Engineer: The target is the molybdopterin synthase catalytic subunit from Helicobacter.

Target sequence: MRWLMLNLYKGALPTCEIYTKWENLAQSKNAGALSIFTGIVRAENNISALSFDIYEPLLRKWFDKWQQKAQNHFDTYICMAHSVGDVLCGQSSYMCGIISAQRKGVLGIYEDFIEDFKANAPIWKYDVINHQRIYAKERSKPLQGSGILGSQNDTSF

Starting minibinder: DKLFDEFAEENKKSLFRIFSGLLEMGMPEEKVKKMMKASKKYVALLDIIGDPSVSRKEKKKAFKKVKKYREELIEEFIKALEKFLEEKGQ

Folding the sequences together gives this model.
Amino acid sequence: MRWLMLNLYKGALPTCEIYTKWENLAQSKNAGALSIFTGIVRAENNISALSFDIYEPLLRKWFDKWQQKAQNHFDTYICMAHSVGDVLCGQSSYMCGIISAQRKGVLGIYEDFIEDFKANAPIWKYDVINHQRIYAKERSKPLQGSGILGSQNDTSF
Amino acid sequence: DKLFDEFAEENKKSLFRIFSGLLEMGMPEEKVKKMMKASKKYVALLDIIGDPSVSRKEKKKAFKKVKKYREELIEEFIKALEKFLEEKGQ
Repeated sequence: MRWLMLNLYKGALPTCEIYTKWENLAQSKNAGALSIFTGIVRAENNISALSFDIYEPLLRKWFDKWQQKAQNHFDTYICMAHSVGDVLCGQSSYMCGIISAQRKGVLGIYEDFIEDFKANAPIWKYDVINHQRIYAKERSKPLQGSGILGSQNDTSF
Repeated sequence: DKLFDEFAEENKKSLFRIFSGLLEMGMPEEKVKKMMKASKKYVALLDIIGDPSVSRKEKKKAFKKVKKYREELIEEFIKALEKFLEEKGQ
């Protein structure tokens, strides 16, 4: 059976099931540390939920680069889960697990990974009010970079 | 080969920013989703170009096709944007 370490879920995350899966993975790697971060949808601005769409073509590549960095430079293994669609206030929409032989490996990568996810996640966020999704541009963080015209900088390909 | 990977990544980022901008302007989600669907063939070529398990020969084939698909896609996006602005009473 193949383990997928980046998983997308429709609706709120089944955090207990995900935790069990990641703890079993840590056991199979004879790891001594597993750190969990969860993102929980807060009740604010009269929203009933947040809703998420994910631009998967970018997310997989970003995660694979981090997984490689984690293994090569921190001797850690990263698992991540994110919701797609509606997540009610009080429910979890994001979860990551960092697995290492000891706590030092987890603590060494933890902040860098979470902050990079927050800065570079290709995710569209919507406030849900009266059963309608309203694009939340202040919660969504478009990536910096070249436009379509900028992709012509080097034609020696 | 690093140049192929960077090209694929930057062009996917450009698409994400275009779609994000259209949402910010108030374009209906259904229209943006339709544009995302129209971009699938272009993205598939970018995925080939940026895949380390794909041969250089196949990456070069995909790269030759990608410029035409990109031009066609831009024309389609411009038409959709013009129609949206017209519907707003512009």

Analyst: The complex structures and binding outcomes are all computed, not measured.

Engineer: The first step is S20H+M36V. Binder S20, in helix 1, hydrogen-bonds to target W124 and touches P142; binder M36, in helix 2, also meets W124. Does the pair improve the fit?

Analyst: No, predicted binding is far worse, and no reliable pose emerges. Histidine may be too large for the serine's niche, though valine's shorter reach could also matter.

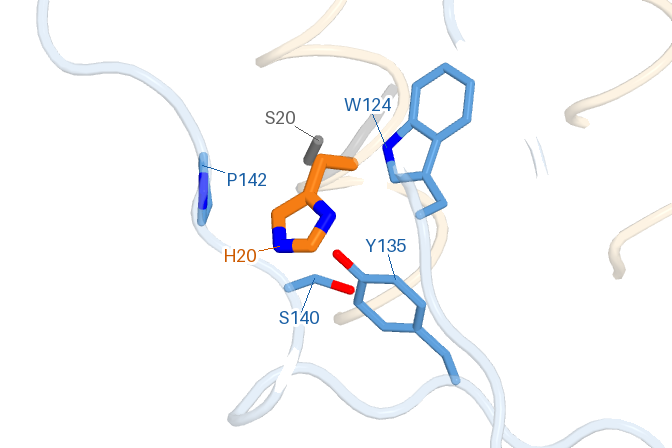
S20H overlaid on the earlier pose, with the old side chain gray, the new one orange, and target W124, Y135 and P142 blue. Each close-up shows one of several predicted models, with close polar atoms joined by dashes; the text counts only contacts that most of the models share.

Engineer: Binder F7 has no stable target contact, and loop residue P52 only grazes target K61. Is F7M+P52T likely to strengthen binding?

Analyst: No, it probably weakens it greatly, leaving the binder's placement uncertain. The contacts don't explain this; either residue might support the binder's own fold.

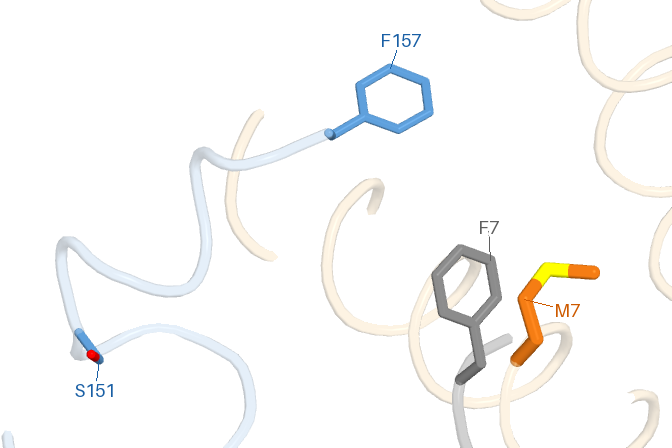
F7M with target S151 and F157.

Engineer: Binder L3, like F7, sits in helix 1 without a lasting target contact. Does L3A+F7E weaken binding?

Analyst: Yes, severely in the prediction, with no dependable pose. Removing two hydrophobic side chains may loosen the packing between the binder's helices.

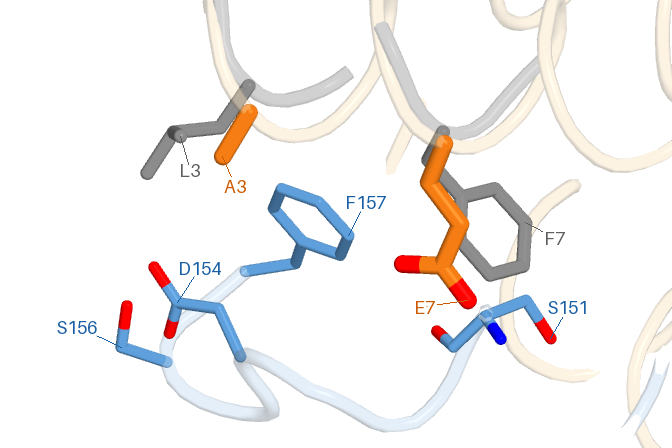
L3A+F7E overlaid on the earlier pose, with target S151, D154 and F157.

Engineer: Binder F16 nestles among target Y55, L58, P122, W124, P142 and L143. What is your best estimate for F16V?

Analyst: It weakens binding greatly, by this estimate, and no clear pose remains. Valine is probably too small to fill this hydrophobic pocket.

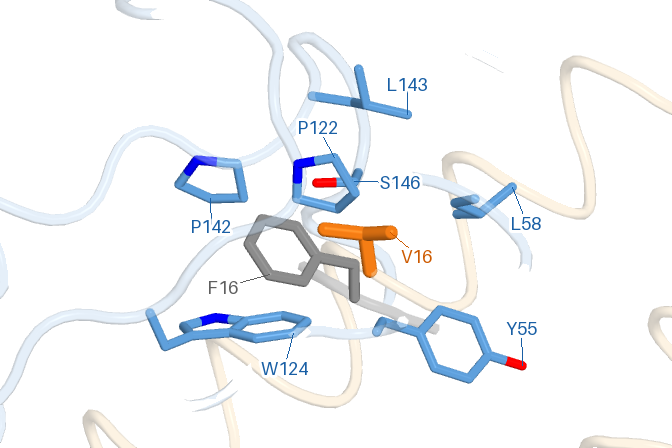
F16V with target Y55, L58, P122, W124, P142 and L143.

Engineer: Still on the starting design, binder K13 lies against target L58 and L143. Does K13M improve complementarity?

Analyst: Yes, predicted binding improves, and this becomes the working design. Methionine keeps both leucines and adds target L149, suggesting that this greasy patch prefers an uncharged chain. The pose shifts, costing binder F16 its contact with target P142, and binder R17 its backbone hydrogen bond to target Q144.

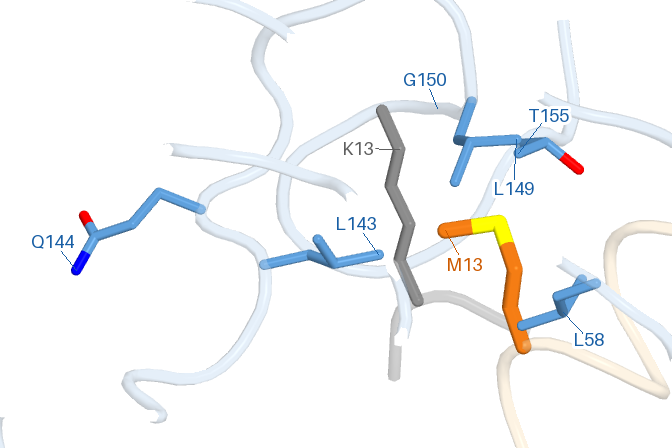
K13M with target L58, L143 and L149.

Engineer: Binder K12 rests on target P57 and L58, while binder S20 hydrogen-bonds to target W124. Is K12T+S20M likely to strengthen binding?

Analyst: No, much weaker binding is expected, with no settled pose. Methionine lacks serine's hydroxyl and threonine suits helices poorly; either could be responsible.

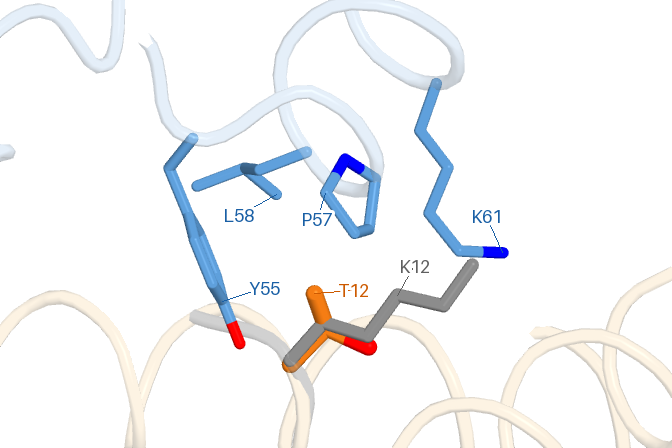
K12T with target Y55, P57, L58 and K61.

Engineer: Binder R17 now just brushes target L143, and binder P52 has no regular partner. Does R17K+P52S weaken binding?

Analyst: No, predicted binding looks unaffected, so the working design stays. Neither new residue holds a target contact, which suggests both positions are peripheral here.

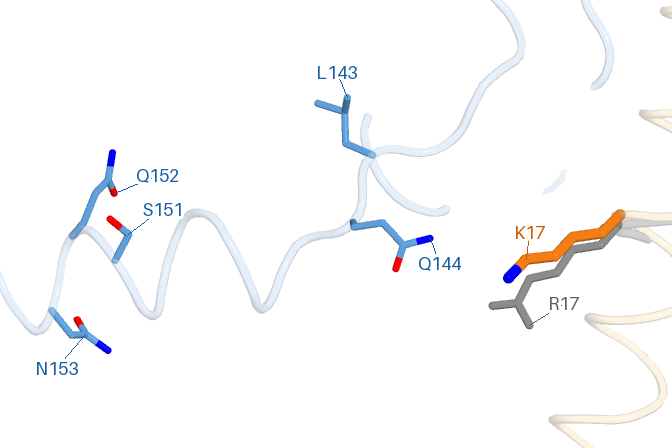
R17K with target L143 and Q144.

Engineer: Binder K12 touches target P57 and L58, and binder F19 touches target Y55 and W124. Would you estimate that K12L+F19L strengthens, weakens or preserves binding?

Analyst: Strengthens, by this estimate, and both substitutions are carried forward. In a shifted pose, L12 meets target Y55, P57 and K61, and its backbone hydrogen-bonds to Y55. L19 keeps only W124, while the backbone of binder G50 regains a hydrogen bond to K61. Leucine may suit the nonpolar surface around P57, but neither substitution can be credited alone.

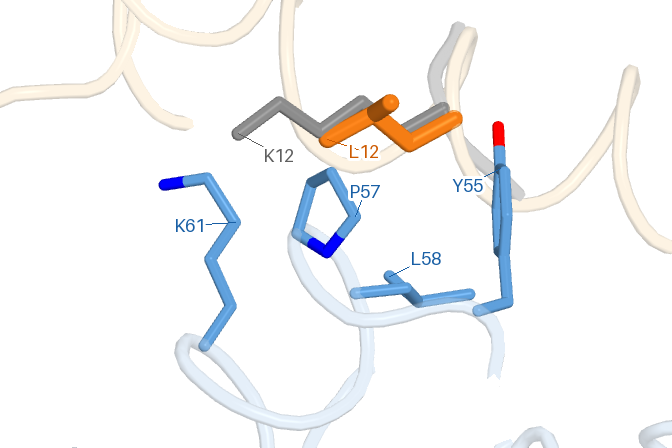
K12L with target Y55, P57, L58 and K61.

Engineer: Binder F16 occupies the target pocket of Y55, L58, P122, W124 and L143, and binder G50 has that bond to K61. Does F16W+G50N improve the fit?

Analyst: No, modelled binding worsens. Tryptophan reaches target I123 and P142 but loses L143. Asparagine hydrogen-bonds to K61, yet binder D5 and L12 lose their hold on that lysine, and L12 its packing against Y55. The larger side chains may displace useful neighbors.

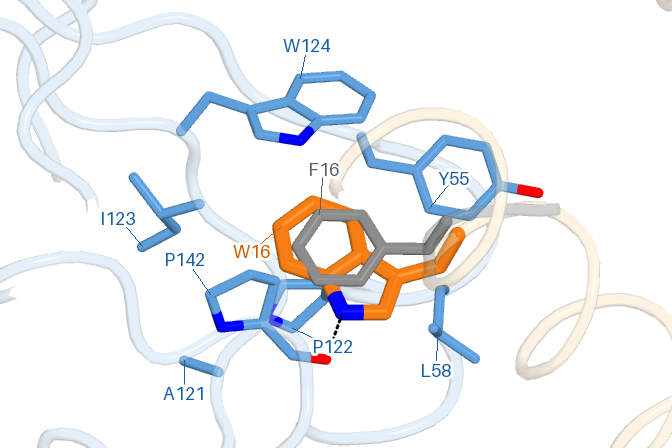
F16W with target Y55, L58, P122, I123, W124 and P142.

Engineer: Binder E9 forms a salt bridge with target K65 and leans on L149. Is E9P likely to strengthen binding?

Analyst: No, a large loss is predicted, without a trustworthy pose. Proline removes the charge and lacks a backbone amide hydrogen, so it probably disrupts helix 1 too.

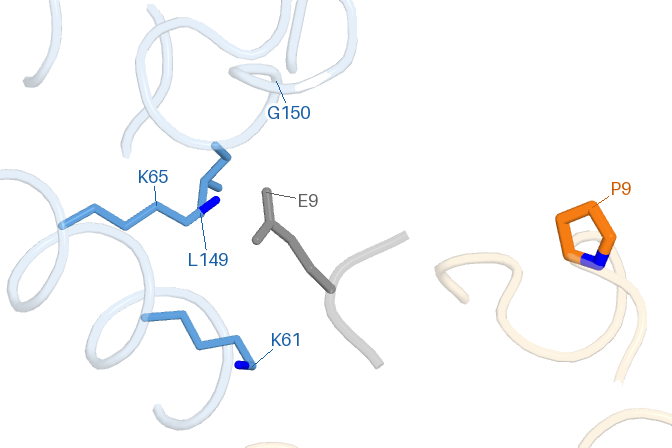
E9P overlaid on the earlier pose, with target K61, K65 and L149.

Engineer: Binder S20 bonds to target W124, and V43 in binder helix 2 contacts target P57. Does S20L+V43Y weaken binding?

Analyst: Yes, sharply in the model, and the binder finds no convincing position. Added bulk at either site could hold the helices away, and leucine cannot supply serine's hydrogen bond.

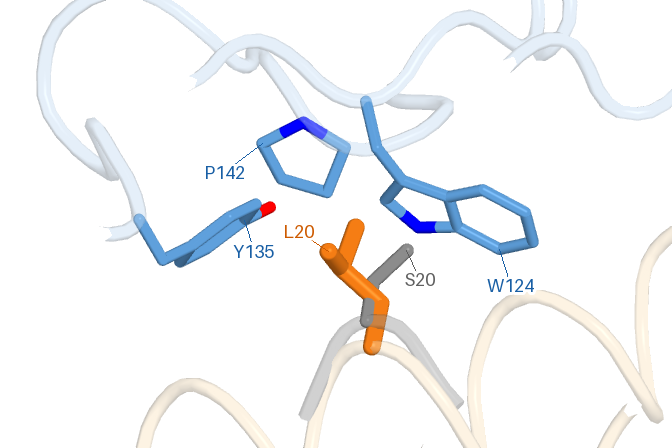
S20L overlaid on the earlier pose, with target W124, Y135 and P142.

Engineer: S20D+E24A changes that serine along with binder E24, which lies against target Y135 and K137. What is your estimate?

Analyst: Much weaker predicted binding, with the pose unresolved. Burying a charge beside W124 may be costly, and alanine probably gives up glutamate's contacts. Every S20 replacement so far fares badly, though always with a second substitution.

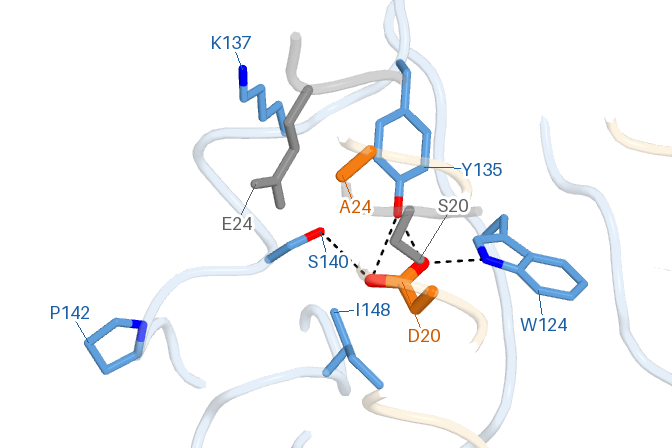
S20D+E24A with target W124, Y135, K137 and P142.

Engineer: Binder G50, in helix 2, bonds to target K61 through its backbone. Does G50K improve complementarity?

Analyst: No, computed binding worsens. The new lysine only skims target P57 and K61, the hydrogen bond disappears, and binder L12 loses K61 too. Repulsion or simple crowding could explain it.

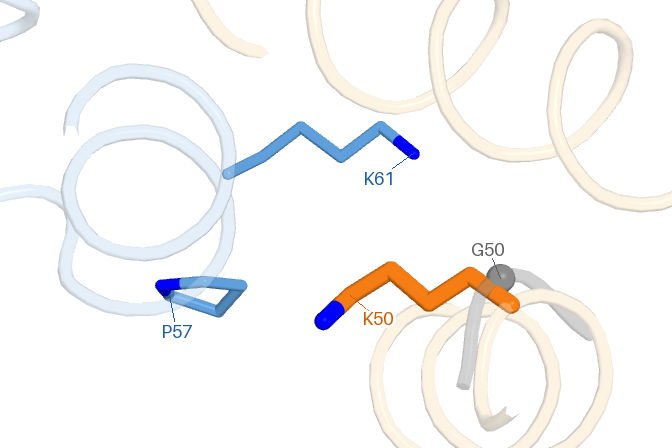
G50K with target P57 and K61.

Engineer: Binder D5 forms a salt bridge with target K61, which binder A8 scarcely reaches. Is D5Q+A8R likely to strengthen binding?

Analyst: No, it is expected to weaken it greatly. Both new residues make only glancing contact, and binder L12 and G50 lose their links to K61. Removing an acid while adding a base probably suits this positive patch poorly.

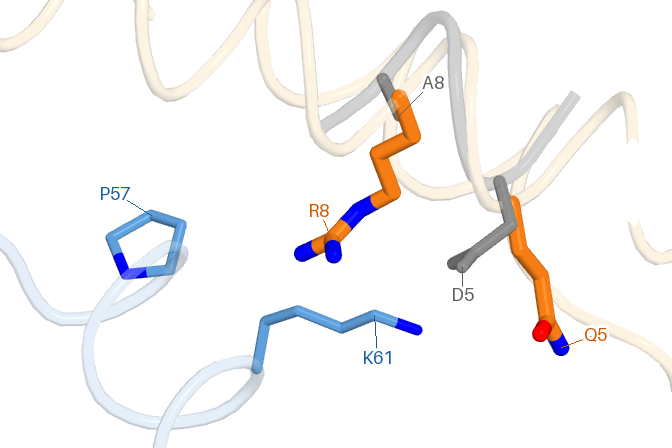
D5Q+A8R with target P57 and K61.

Engineer: Binder E9 pairs with target K65 and touches L149; binder M36 rests on target W124. Does E9V+M36F weaken binding?

Analyst: No, predicted binding is about level, and the pair is not kept. V9 contacts target K61 and L149, and F36 meets target Y55 instead of W124. Binder D5 picks up the salt bridge to K65, perhaps compensating for the missing glutamate.

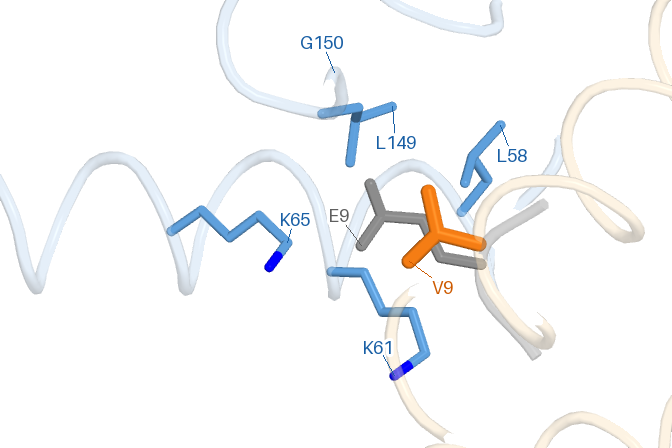
E9V with target K61, K65 and L149.

Engineer: Binder L19 touches target W124, and D47 in binder helix 2 forms a salt bridge with target R60. Does L19F+D47E strengthen, weaken or preserve binding?

Analyst: Strengthens, by this estimate, and both enter the working design. The restored phenylalanine spans target Y55 and W124, E47 only grazes target P57, and binder D5 gains a salt bridge to target K65. Aromatic packing may help offset losing the R60 bridge and binder L12's contacts with Y55 and K61, but the two effects are not separated.

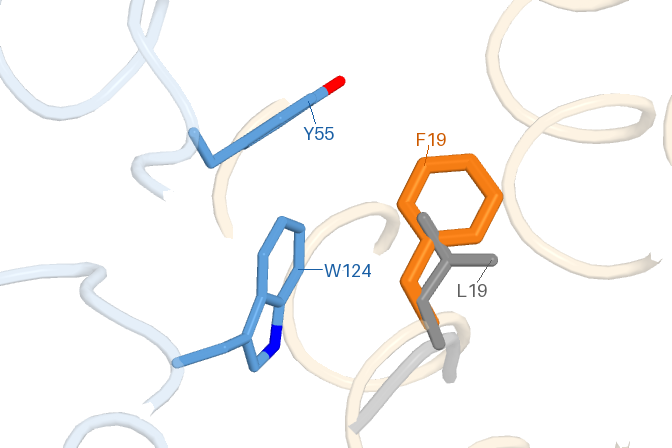
L19F with target Y55 and W124.

Engineer: Binder M13 sits among target L58, L143 and L149, and binder G50 still bonds to target K61. Does M13Y+G50E improve the fit?

Analyst: No, predicted binding worsens. E50 forms a salt bridge with K61, but Y13 retains only L58, and binder R17 loses L143. A rigid ring may fit the leucines less well, or position 50 may again resist a side chain.

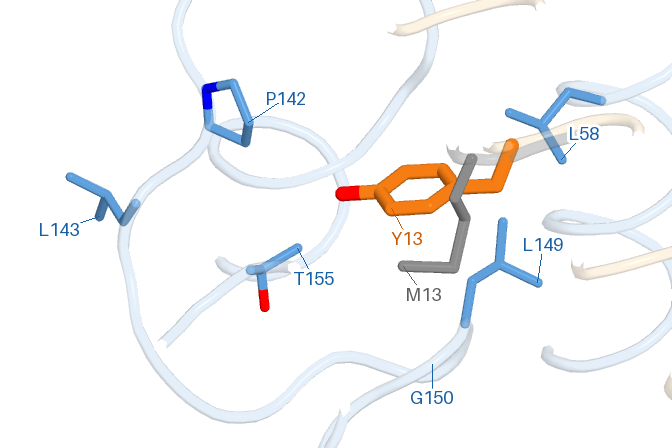
M13Y with target L58, L143 and L149.

Engineer: Binder K2, at the start of helix 1, touches target Q152. Is K2E likely to strengthen binding?

Analyst: No, it is predicted to be about neutral, and K2 stays. Glutamate makes no lasting contact, so the Q152 interaction probably contributes little.

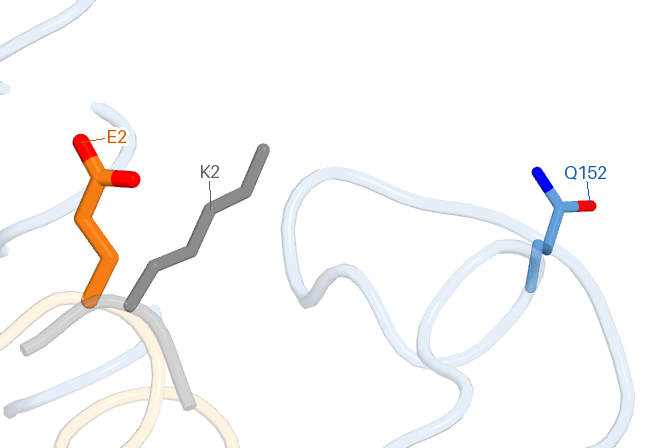
K2E with target Q152.

Engineer: Which design ranks best overall?

Analyst: The one carrying K12L+K13M+D47E. Its predicted binding is far better than the start's, and its interface is modelled with confidence.

Final sequence: DKLFDEFAEENLMSLFRIFSGLLEMGMPEEKVKKMMKASKKYVALLEIIGDPSVSRKEKKKAFKKVKKYREELIEEFIKALEKFLEEKGQ

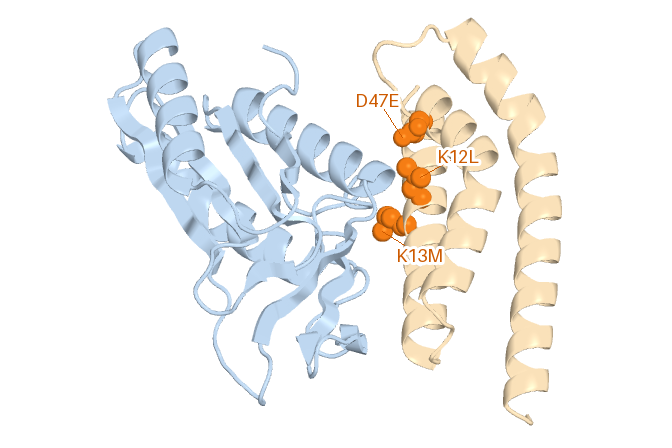
The whole final complex, with the target pale blue, the binder pale orange, and side chains that differ from the start as orange spheres.

Engineer: What does this target want from a binder?

Analyst: The predictions favor a hydrophobic face on helix 1. The clearest cases are phenylalanine at 16, in the target pocket around Y55, L58 and W124, and flexible methionine at 13, against target L58, L143 and L149. Paired substitutions also support leucine at 12, phenylalanine at 19 and a small, hydrogen-bonding serine at 20.

At the edge, they favor acids facing target K61 and K65, with binder E9 apparently replaceable when D5 covers both, and glycine at 50, whose backbone bonds to K61. Binder positions 2 and 17 look tolerant.

They disfavor shrinking binder F16, proline within helix 1, and added positive charge near target K61. Less certainly, they also disfavor bulk or charge at binder position 20, any side chain at 50, and replacing F7, even though it makes no stable contact with the target.